# Substitutions in a minibinder directed at a halobacterial UspA domain

The surface covered by the binder was mainly one face of a target helix, rich in glutamates interspersed with leucine and alanine, together with part of a neighboring strand. The target was a UspA domain protein from Halobacteria, and the binder was a 74-residue, three-helix miniprotein. All structures and binding outcomes here are computed predictions, with no experimental measurements behind them.

Target sequence: MVEYETILIPTDGSHSAERGIEHGLGIARDNEAAVHFVRIIDEARHGTTPALSNYELALEELEAEANSDLRELAERAETHDVDAETYFHRGFPHEEIVEYAESIDADVIVMGKHGSGGSETPHVGSVADRVLRTAECPVFTV

Starting binder: SRRYHMNYPNREEWIEFYKRLLEKLKFVIEELEIAIEIAKGIDPKAVKQLEKALEQYKKRYRKTERMYEKEANQ

Predicted structure:
């Protein structure tokens, strides 16, 4: 049996991310592992032409939303008797996910195949594909 | 590479963050209300567009207000 101690679960609030959350919590519970929920606020999608107040305002609203959603996920993990930590950061999603995984010595990344901008196609979304190609730890896409 | 940060930010810092965000949203709402009054009787298409934006910002304000209340009240 492979022992997992630290599981990273990237989330962007999408339906695909929900599958990653469910699967990752199940693995964590079965292995008595800690979970890290991470949300990356994608600056490229929101920062191409800043009117000073509108650009920063939009990012701050996403940070507020991230805080609220991550707190709910931590409470959900608690109901599964899973220790959870939460983190969010502004940046490029795949780079931040991989960097955070290294910083916490994650044993595995569990993520959805598609992001919030993805369709219901059978192929892997761009963020998941980039994480698969660059992460040094195993990546499980669901 | 940096060390990861704690999973829960300081609650007092989040309360201040929400207050500042609400102030910024209120400022945009007030600017839109002024723009609508200026455009009234001059450009009905602009009024329509500005009223849609105003409604969206009021919705965003209420959403943020609920998050602030949740944080402030535990």
């Amino acid at each position: 049996m492979v022992e997992y101690e630290t599981i990273l679960i990237p989330t962007d609030g999408s339906h695909s991310a929900e599958r990653g959350i469910e699967h990752g919590l199940g693995i964590a519970r079965d292995n008595e592992a800690a979970v890290h929920f991470v949300r990356i606020i994608d600056e490229a999608r929101h920062g191409t032409t800043p009117a000073l107040s509108n650009y920063e305002l939009a990012l701050e609203e996403l940070e507020a939303e991230a805080n609220s959603d991550l707190r709910e996920l931590a409470e959900r993990a608690e109901t599964h008797d899973v220790d959870a930590e939460t983190y969010f950061h502004r940046g490029f999603p795949h780079e931040e996910i991989v960097e955070y995984a290294e910083s916490i010595d994650a044993d595995v990344i569990v993520m959805g195949k598609h992001g919030s901008g993805g369709s219901e196609t059978p192929h892997v979304g761009s963020v998941a594909d980039r994480v698969l190609r660059t992460a040094e730890c195993p990546v499980f896409t669901v | 590479s940096r060390r990861y940060h704690m999973n829960y930010p300081n609650r007092e810092e989040w309360i201040e963050f929400y207050k500042r965000l609400l102030e910024k949203l209120k400022f945009v709402i007030e600017e839109l209300e002024i723009a609508i009054e200026i455009a009234k009787g001059i450009d009905p298409k602009a009024v329509k567009q500005l009223e849609k934006a105003l409604e969206q910002y009021k919705k965003r304000y209420r959403k943020t207000e609920r998050m602030y209340e949740k944080e402030a009240n535990q």

Each mutant was made from, and compared with, the best design up to that point, called the template. Residues belong to the binder unless assigned to the target.

## Y4R+N7F+L25A+E71D

Relative to the template, Y4R+N7F+L25A+E71D was predicted to disfavor complex formation. Asn7 in helix 1 had hydrogen-bonded to the backbone of target Ala84, Leu25 in helix 2 had rested against target Leu57, and Glu71 in helix 3 had paired with target Arg71. Tyr4 had no stable contact. The mutant could not be placed reliably, leaving the cause unresolved.

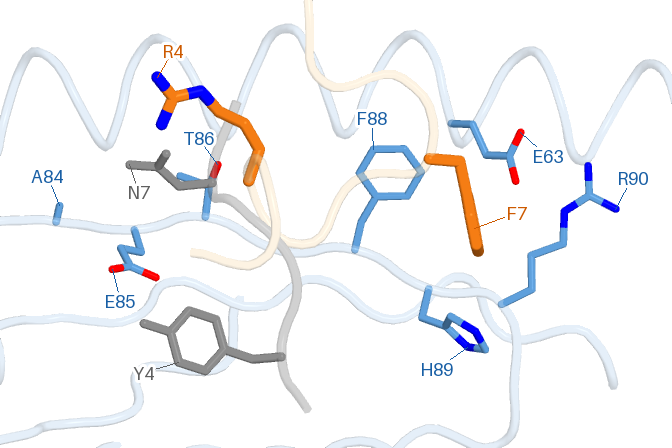
N7F and Y4R overlaid on the template pose near target Ala84, Thr86 and Phe88, with old side chains gray, new ones orange and target residues blue. Dashes in these pictures mark polar contacts in a single prediction; a bond that most other predictions lack is treated as absent in the text.

## H5F+Y8L+W14N

The H5F+Y8L+W14N mutant was expected to bind more weakly than the template. His5 and Tyr8 had made little or no contact, whereas Trp14 in helix 2 had lain against target Glu63, Asn67 and Phe88. Losing that broad ring was a plausible cause, although no dependable pose emerged.

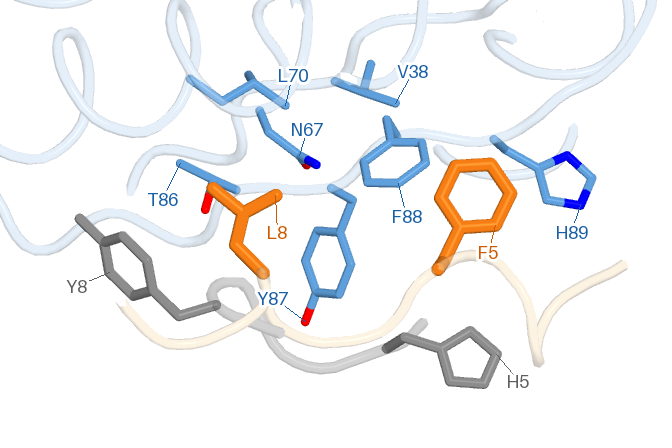
H5F and Y8L near target Thr86, Tyr87 and Phe88.

## Y4H+L21I+K24V+K63D

For predicted binding, Y4H+L21I+K24V+K63D was strongly detrimental. Leu21 had packed against target Glu60 and Glu61, while Lys24 and Lys63 had formed salt bridges with target Glu60 and Glu65, respectively. The binding mode was uncertain, but exchanging two positive charges for a valine and an acid probably suited this acidic face poorly.

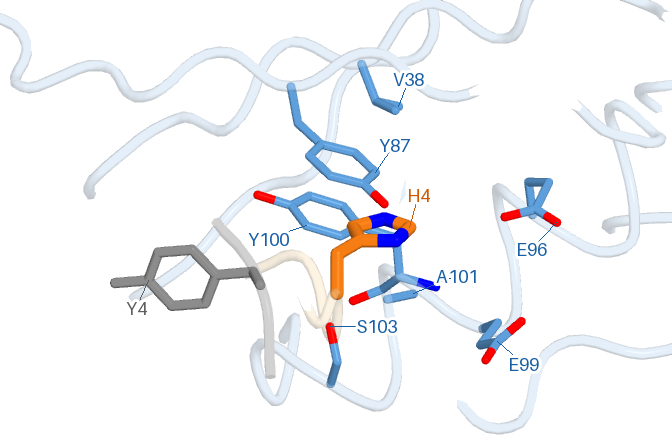
Y4H overlaid on the template pose near target Tyr87 and Tyr100.

## Y4L+W14P+E71Q

With Y4L+W14P+E71Q, modelled binding suffered greatly. Proline removed the Trp14 ring and may have distorted helix 2, while glutamine lacked the charge that had paired with target Arg71. No reliable complex was obtained to separate these possibilities.

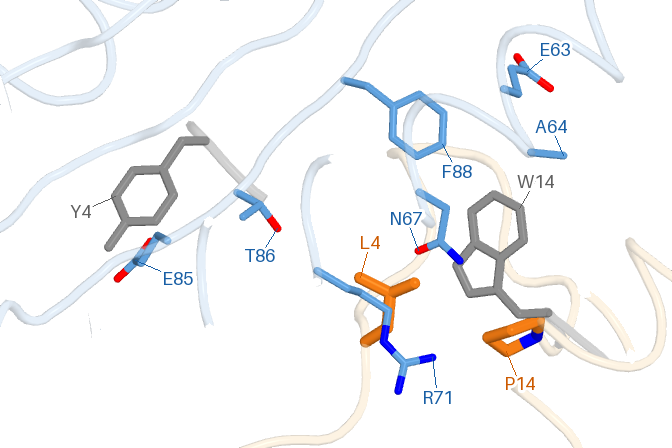
Y4L and W14P overlaid on the template pose near target Glu63, Asn67 and Phe88.

## M67I

M67I yielded a binder predicted to be tighter. Met67 in helix 3 had touched target Ala64, Glu65 and Ser68; isoleucine kept only the Glu65 contact. Binder Glu71, however, now leaned against target Ser68 and hydrogen-bonded to it, suggesting that the shorter side chain made room for a polar interaction. This mutant became the template.

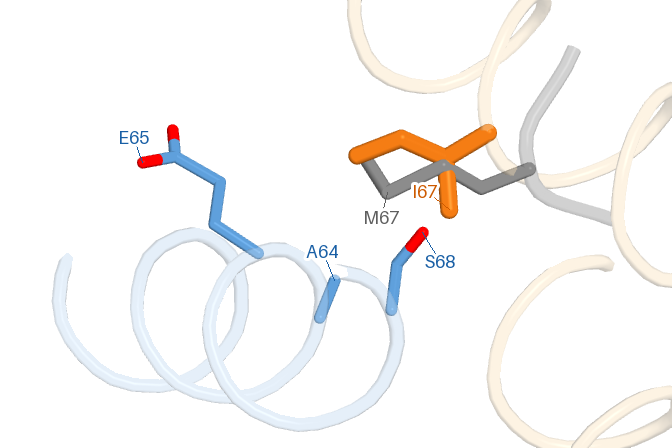
M67I with target Ala64, Glu65 and Ser68.

## M6Y+Y8L+Y18F+R60A

M6Y+Y8L+Y18F+R60A was computed to disfavor complex formation strongly. The helix 1 positions had been peripheral, but Y18F removed the hydroxyl that bonded to target Asn67, and R60A removed a salt bridge to target Glu61. Either loss could have mattered; the mutant had no trustworthy pose.

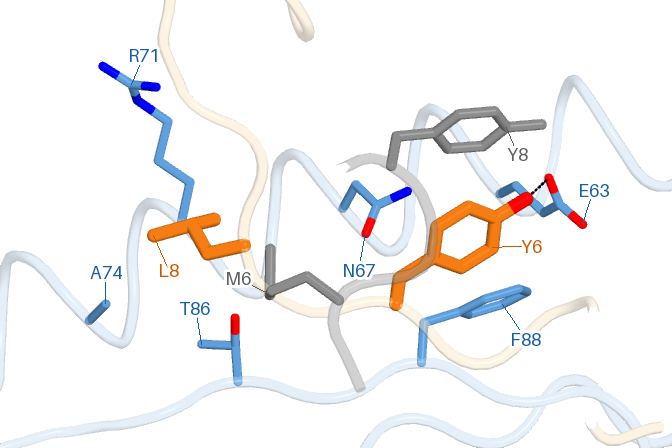
M6Y and Y8L near target Glu63, Thr86 and Phe88.

## R3P+M6L+F27G+Q74R

The R3P+M6L+F27G+Q74R mutant was predicted to bind more strongly than the template. Terminal Gln74 had only grazed target Glu75, whereas Arg74 formed a salt bridge with it and lay against target Arg71, despite their like charges. Pro3, Leu6 and Gly27 made no stable contacts, and Trp14 lost a hydrogen bond to target Asn67. The new ion pair was a plausible but unisolated explanation. All four substitutions were carried forward.

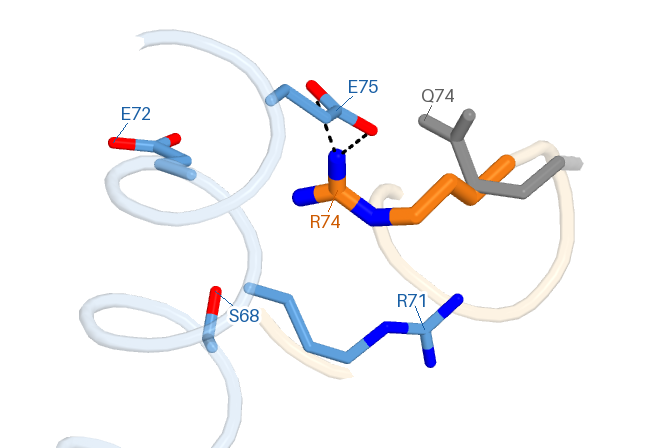
Q74R with target Arg71, Glu72 and Glu75.

## Y4E

For predicted binding, Y4E was essentially neutral. Neither tyrosine nor glutamate engaged the target consistently, as expected of a position outside the interface. The template was retained.

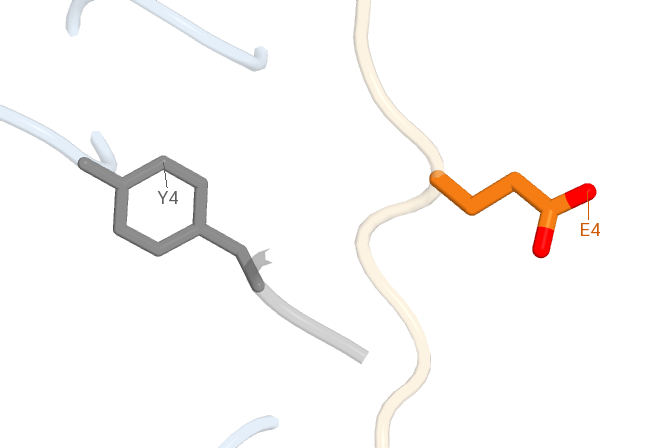
Y4E, with the template overlaid on the mutant pose and no target residue close enough to be drawn.

## N7L+V28Q+K70A+E71D

With N7L+V28Q+K70A+E71D, computed binding fell sharply. The pose shifted, and Ala70 lost the lysine's salt bridge to target Glu72. The shorter Asp71 still paired with target Arg71 but hydrogen-bonded to target Asn67 instead of Ser68. Leu7 settled against target Phe88, and position 28 remained marginal. Weakened anchoring at the end of helix 3 may have been responsible.

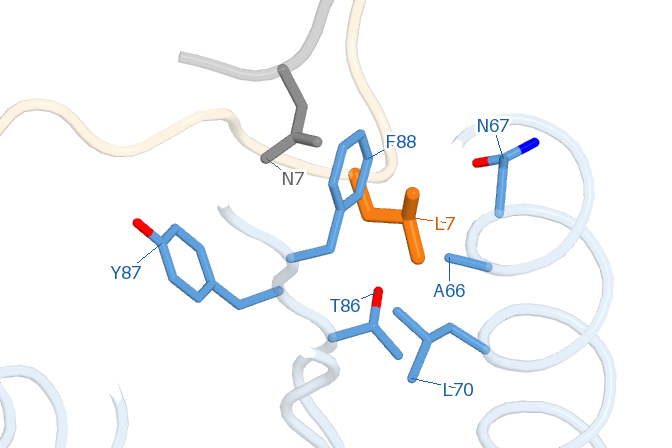
N7L near target Tyr87 and Phe88, with the template overlaid on the mutant pose.

## Y4F+H5R+Y18V+L21Y

Y4F+H5R+Y18V+L21Y yielded a much looser binder in the prediction. Valine could not reproduce the hydrogen bond from Tyr18 to target Asn67, and tyrosine may have been too bulky where Leu21 had met target Glu60 and Glu61. Both explanations were tentative, as the complex could not be modelled with confidence.

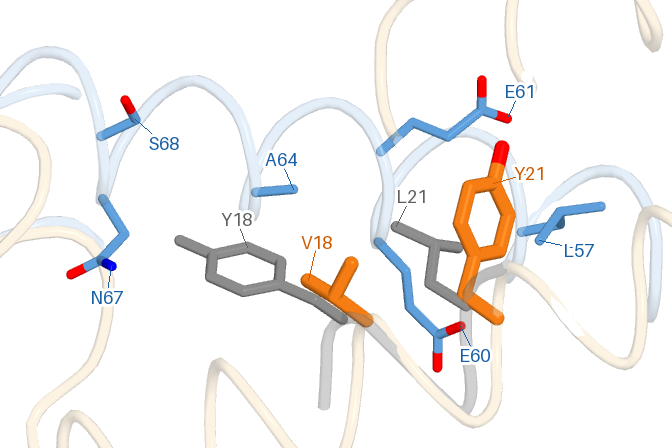
L21Y and Y18V overlaid on the template pose near target Glu60, Glu61, Ala64 and Asn67.

## L25F+V28I+R60K

Relative to the template, L25F+V28I+R60K was expected to disfavor complex formation strongly. Phe25 still contacted target Leu57 and Glu61, Ile28 remained marginal, and Lys60 kept the salt bridge to target Glu61. Elsewhere, Ile67 gained contact with target Ser68 while Glu71 lost it, and Leu21 left target Glu61. These modest changes did not readily explain so large a decline.

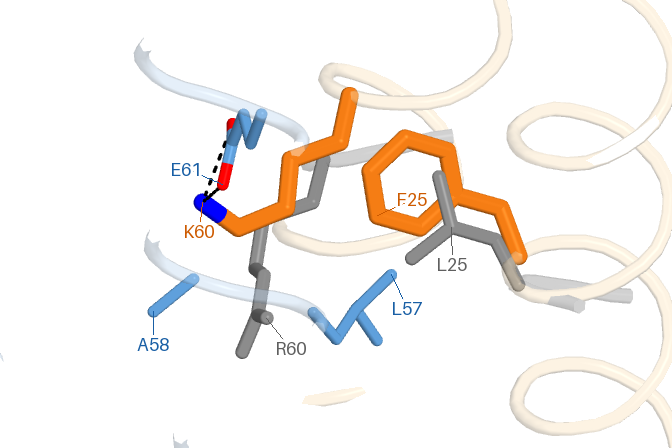
R60K and L25F with target Leu57, Ala58 and Glu61.

## F17S

The F17S mutant was predicted to bind more weakly. Phe17 in helix 2 had covered target Glu60 and Ala64, whereas serine made no stable contact. Trp14 also parted from target Phe88, although Tyr4 reached target Arg71. The small alanine and the aliphatic part of the glutamate apparently favored a large nonpolar partner.

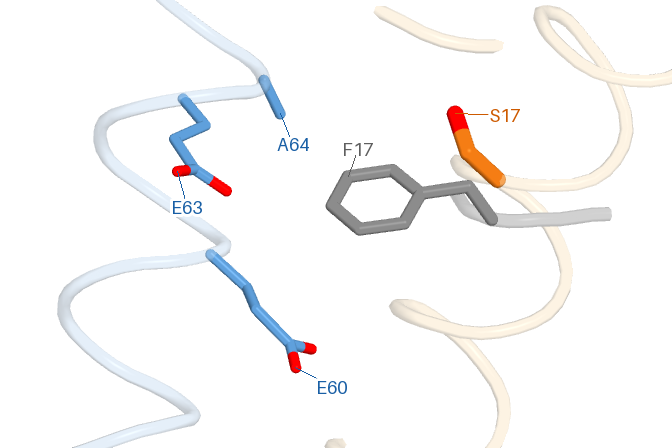
F17S with target Glu60, Glu63 and Ala64.

## R60L

For modelled binding, R60L was highly detrimental. Leucine, in helix 3, packed against target Ala58 and Glu61 but could not form the arginine's salt bridge. Lys63 paired with target Glu61 instead, while Leu25 lost contact with it. Neither nonpolar packing nor a nearby lysine appeared to replace the arginine.

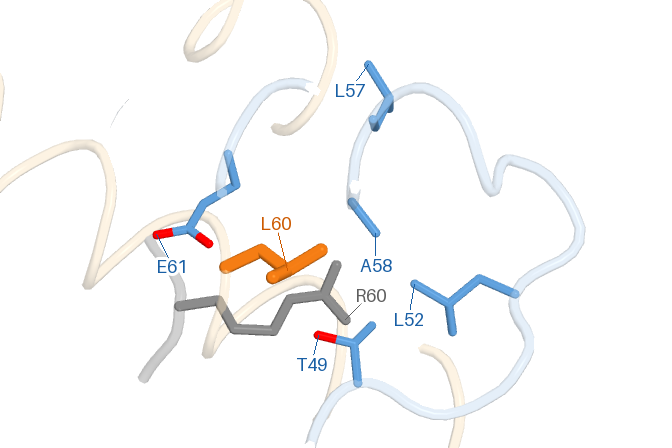
R60L with target Leu57, Ala58 and Glu61.

## R60H

With R60H, predicted binding suffered greatly. Histidine touched target Glu61 and hydrogen-bonded to it, but the salt bridge was gone, and Leu25 again lost contact with that residue. A shorter, mostly uncharged donor seemed a poor substitute for the guanidinium group.

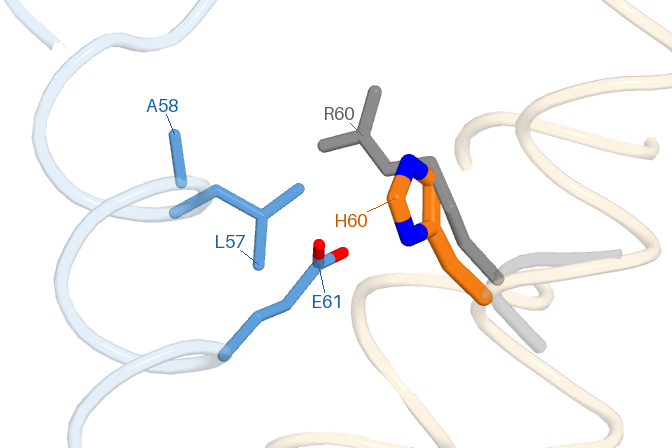
R60H with target Leu57, Ala58 and Glu61.

## Y4M+Y18F+R60S

Y4M+Y18F+R60S yielded a binder computed to be far looser. Ser60 offered target Glu61 a hydrogen bond in place of the salt bridge. Phe18 stayed against target Ala64 but lost the bond to target Asn67, and Met4 only brushed the target. Trp14 left target Phe88, while Gln56 and Tyr57 reached target Pro50. The result agreed with a preference for Arg60 without isolating it.

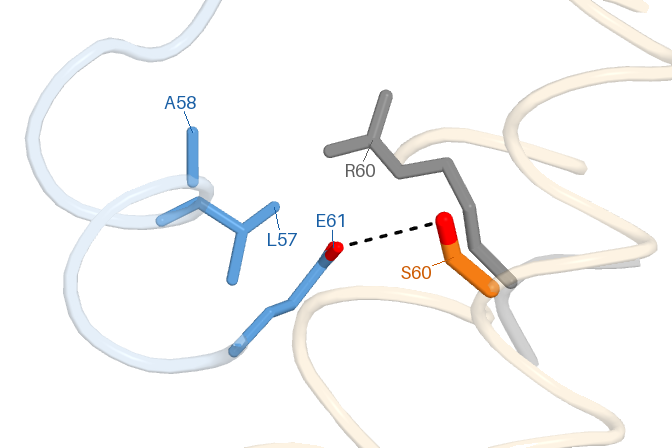
R60S with target Leu57, Ala58 and Glu61.

## W14T

W14T was predicted to disfavor complex formation. Tryptophan had spanned target Asn67 and Phe88, whereas threonine only skimmed target Asn67 and Arg71. Binder Glu71 also lost its contacts with target Ser68. A large ring thus appeared useful for bridging the target's helix and strand, consistent with the earlier mutants carrying asparagine or proline here.

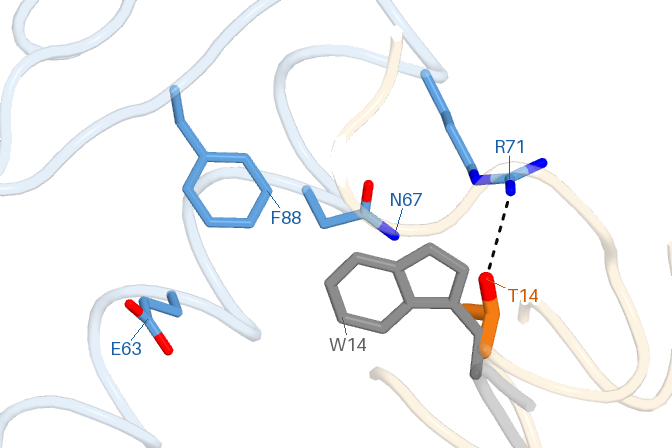
W14T with target Asn67, Arg71 and Phe88.

## P9A+K52E+T64M

The P9A+K52E+T64M mutant was expected to bind more strongly than the template. Thr64 in helix 3 had scarcely reached target Glu61, whereas the longer methionine packed against both that residue and target Ala64. Leu6 also gained contact with target Phe88. Positions 9 and 52 had no stable contacts before or after, so added nonpolar packing was a likely explanation, though not separately tested. This mutant became the template.

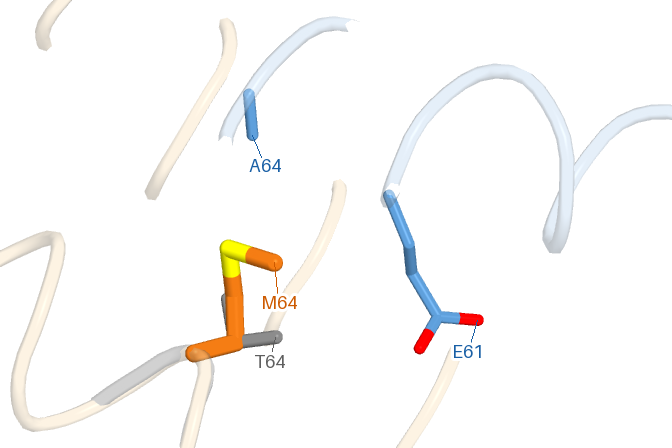
T64M with target Glu61 and Ala64.

## L6F+N7L+Y18W+E71R

For predicted binding, L6F+N7L+Y18W+E71R was severely detrimental. In a shifted pose, Leu7 lost the asparagine's hydrogen bond to the backbone of target Phe88, and Trp18 lacked the tyrosine's bond to target Asn67. Phe6 kept target Phe88 but not Glu63, and Trp14 left target Asn67 and Phe88. Binder Arg71 paired with target Glu75 but faced the like charge of target Arg71, formerly a salt-bridge partner. Several of these changes probably contributed.

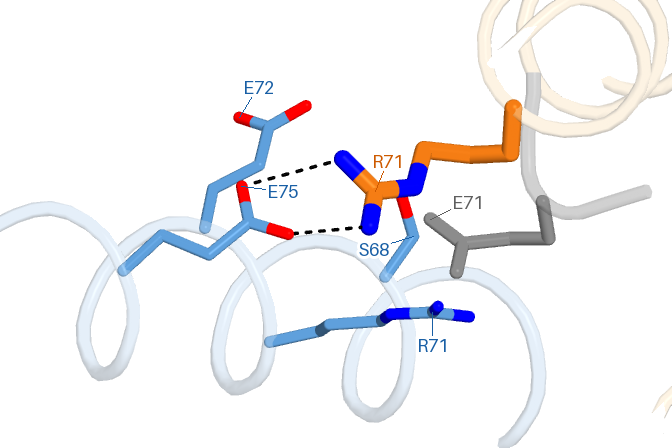
E71R with target Ser68, Arg71 and Glu75.

## Y8K

With Y8K, computed binding was largely unaffected. Tyr8 had only grazed target Tyr87, and lysine made no stable contact, suggesting that this position contributed little. The template was retained.

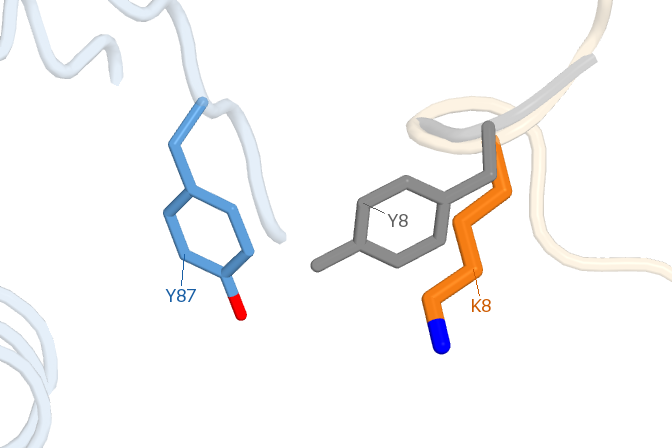
Y8K with target Tyr87.

## Final design and preferences of the target

The best design combined M67I, R3P+M6L+F27G+Q74R and P9A+K52E+T64M. It had a confidently modelled interface and was predicted to bind far better than the starting design.

Final binder: SRPYHLNYANREEWIEFYKRLLEKLKGVIEELEIAIEIAKGIDPKAVKQLEEALEQYKKRYRKMERIYEKEANR

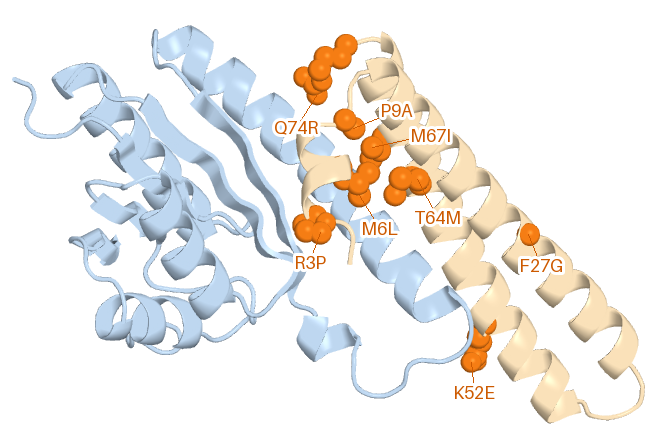
The final complex, with the target pale blue, the binder pale orange and side chains that differ from the start shown as orange spheres.

The predictions favored a nonpolar center bordered by complementary charges. Large rings at binder positions 14 and 17, each supported by a single substitution, covered target Asn67 and Phe88, and target Glu60 and Ala64, respectively. Leu21, Leu25 and Met64 supplied aliphatic packing between target Leu57 and Ala64, and isoleucine was preferred to methionine at position 67. Hydrogen bonds from Tyr18 to target Asn67 and from Asn7 to the target strand were also present, although neither was tested alone.

The clearest predicted preference was for Arg60 opposite target Glu61, since every mutant that replaced it fared much worse. Lys24, Lys63, Lys70 and Arg74 met target Glu60, Glu65, Glu72 and Glu75, respectively, while Glu71 matched target Arg71 and Ser68. Positions 4 and 8 tolerated charged replacements. The predictions argued against shrinking the central aromatics or replacing Arg60 and, less directly, against removing or reversing the other paired charges.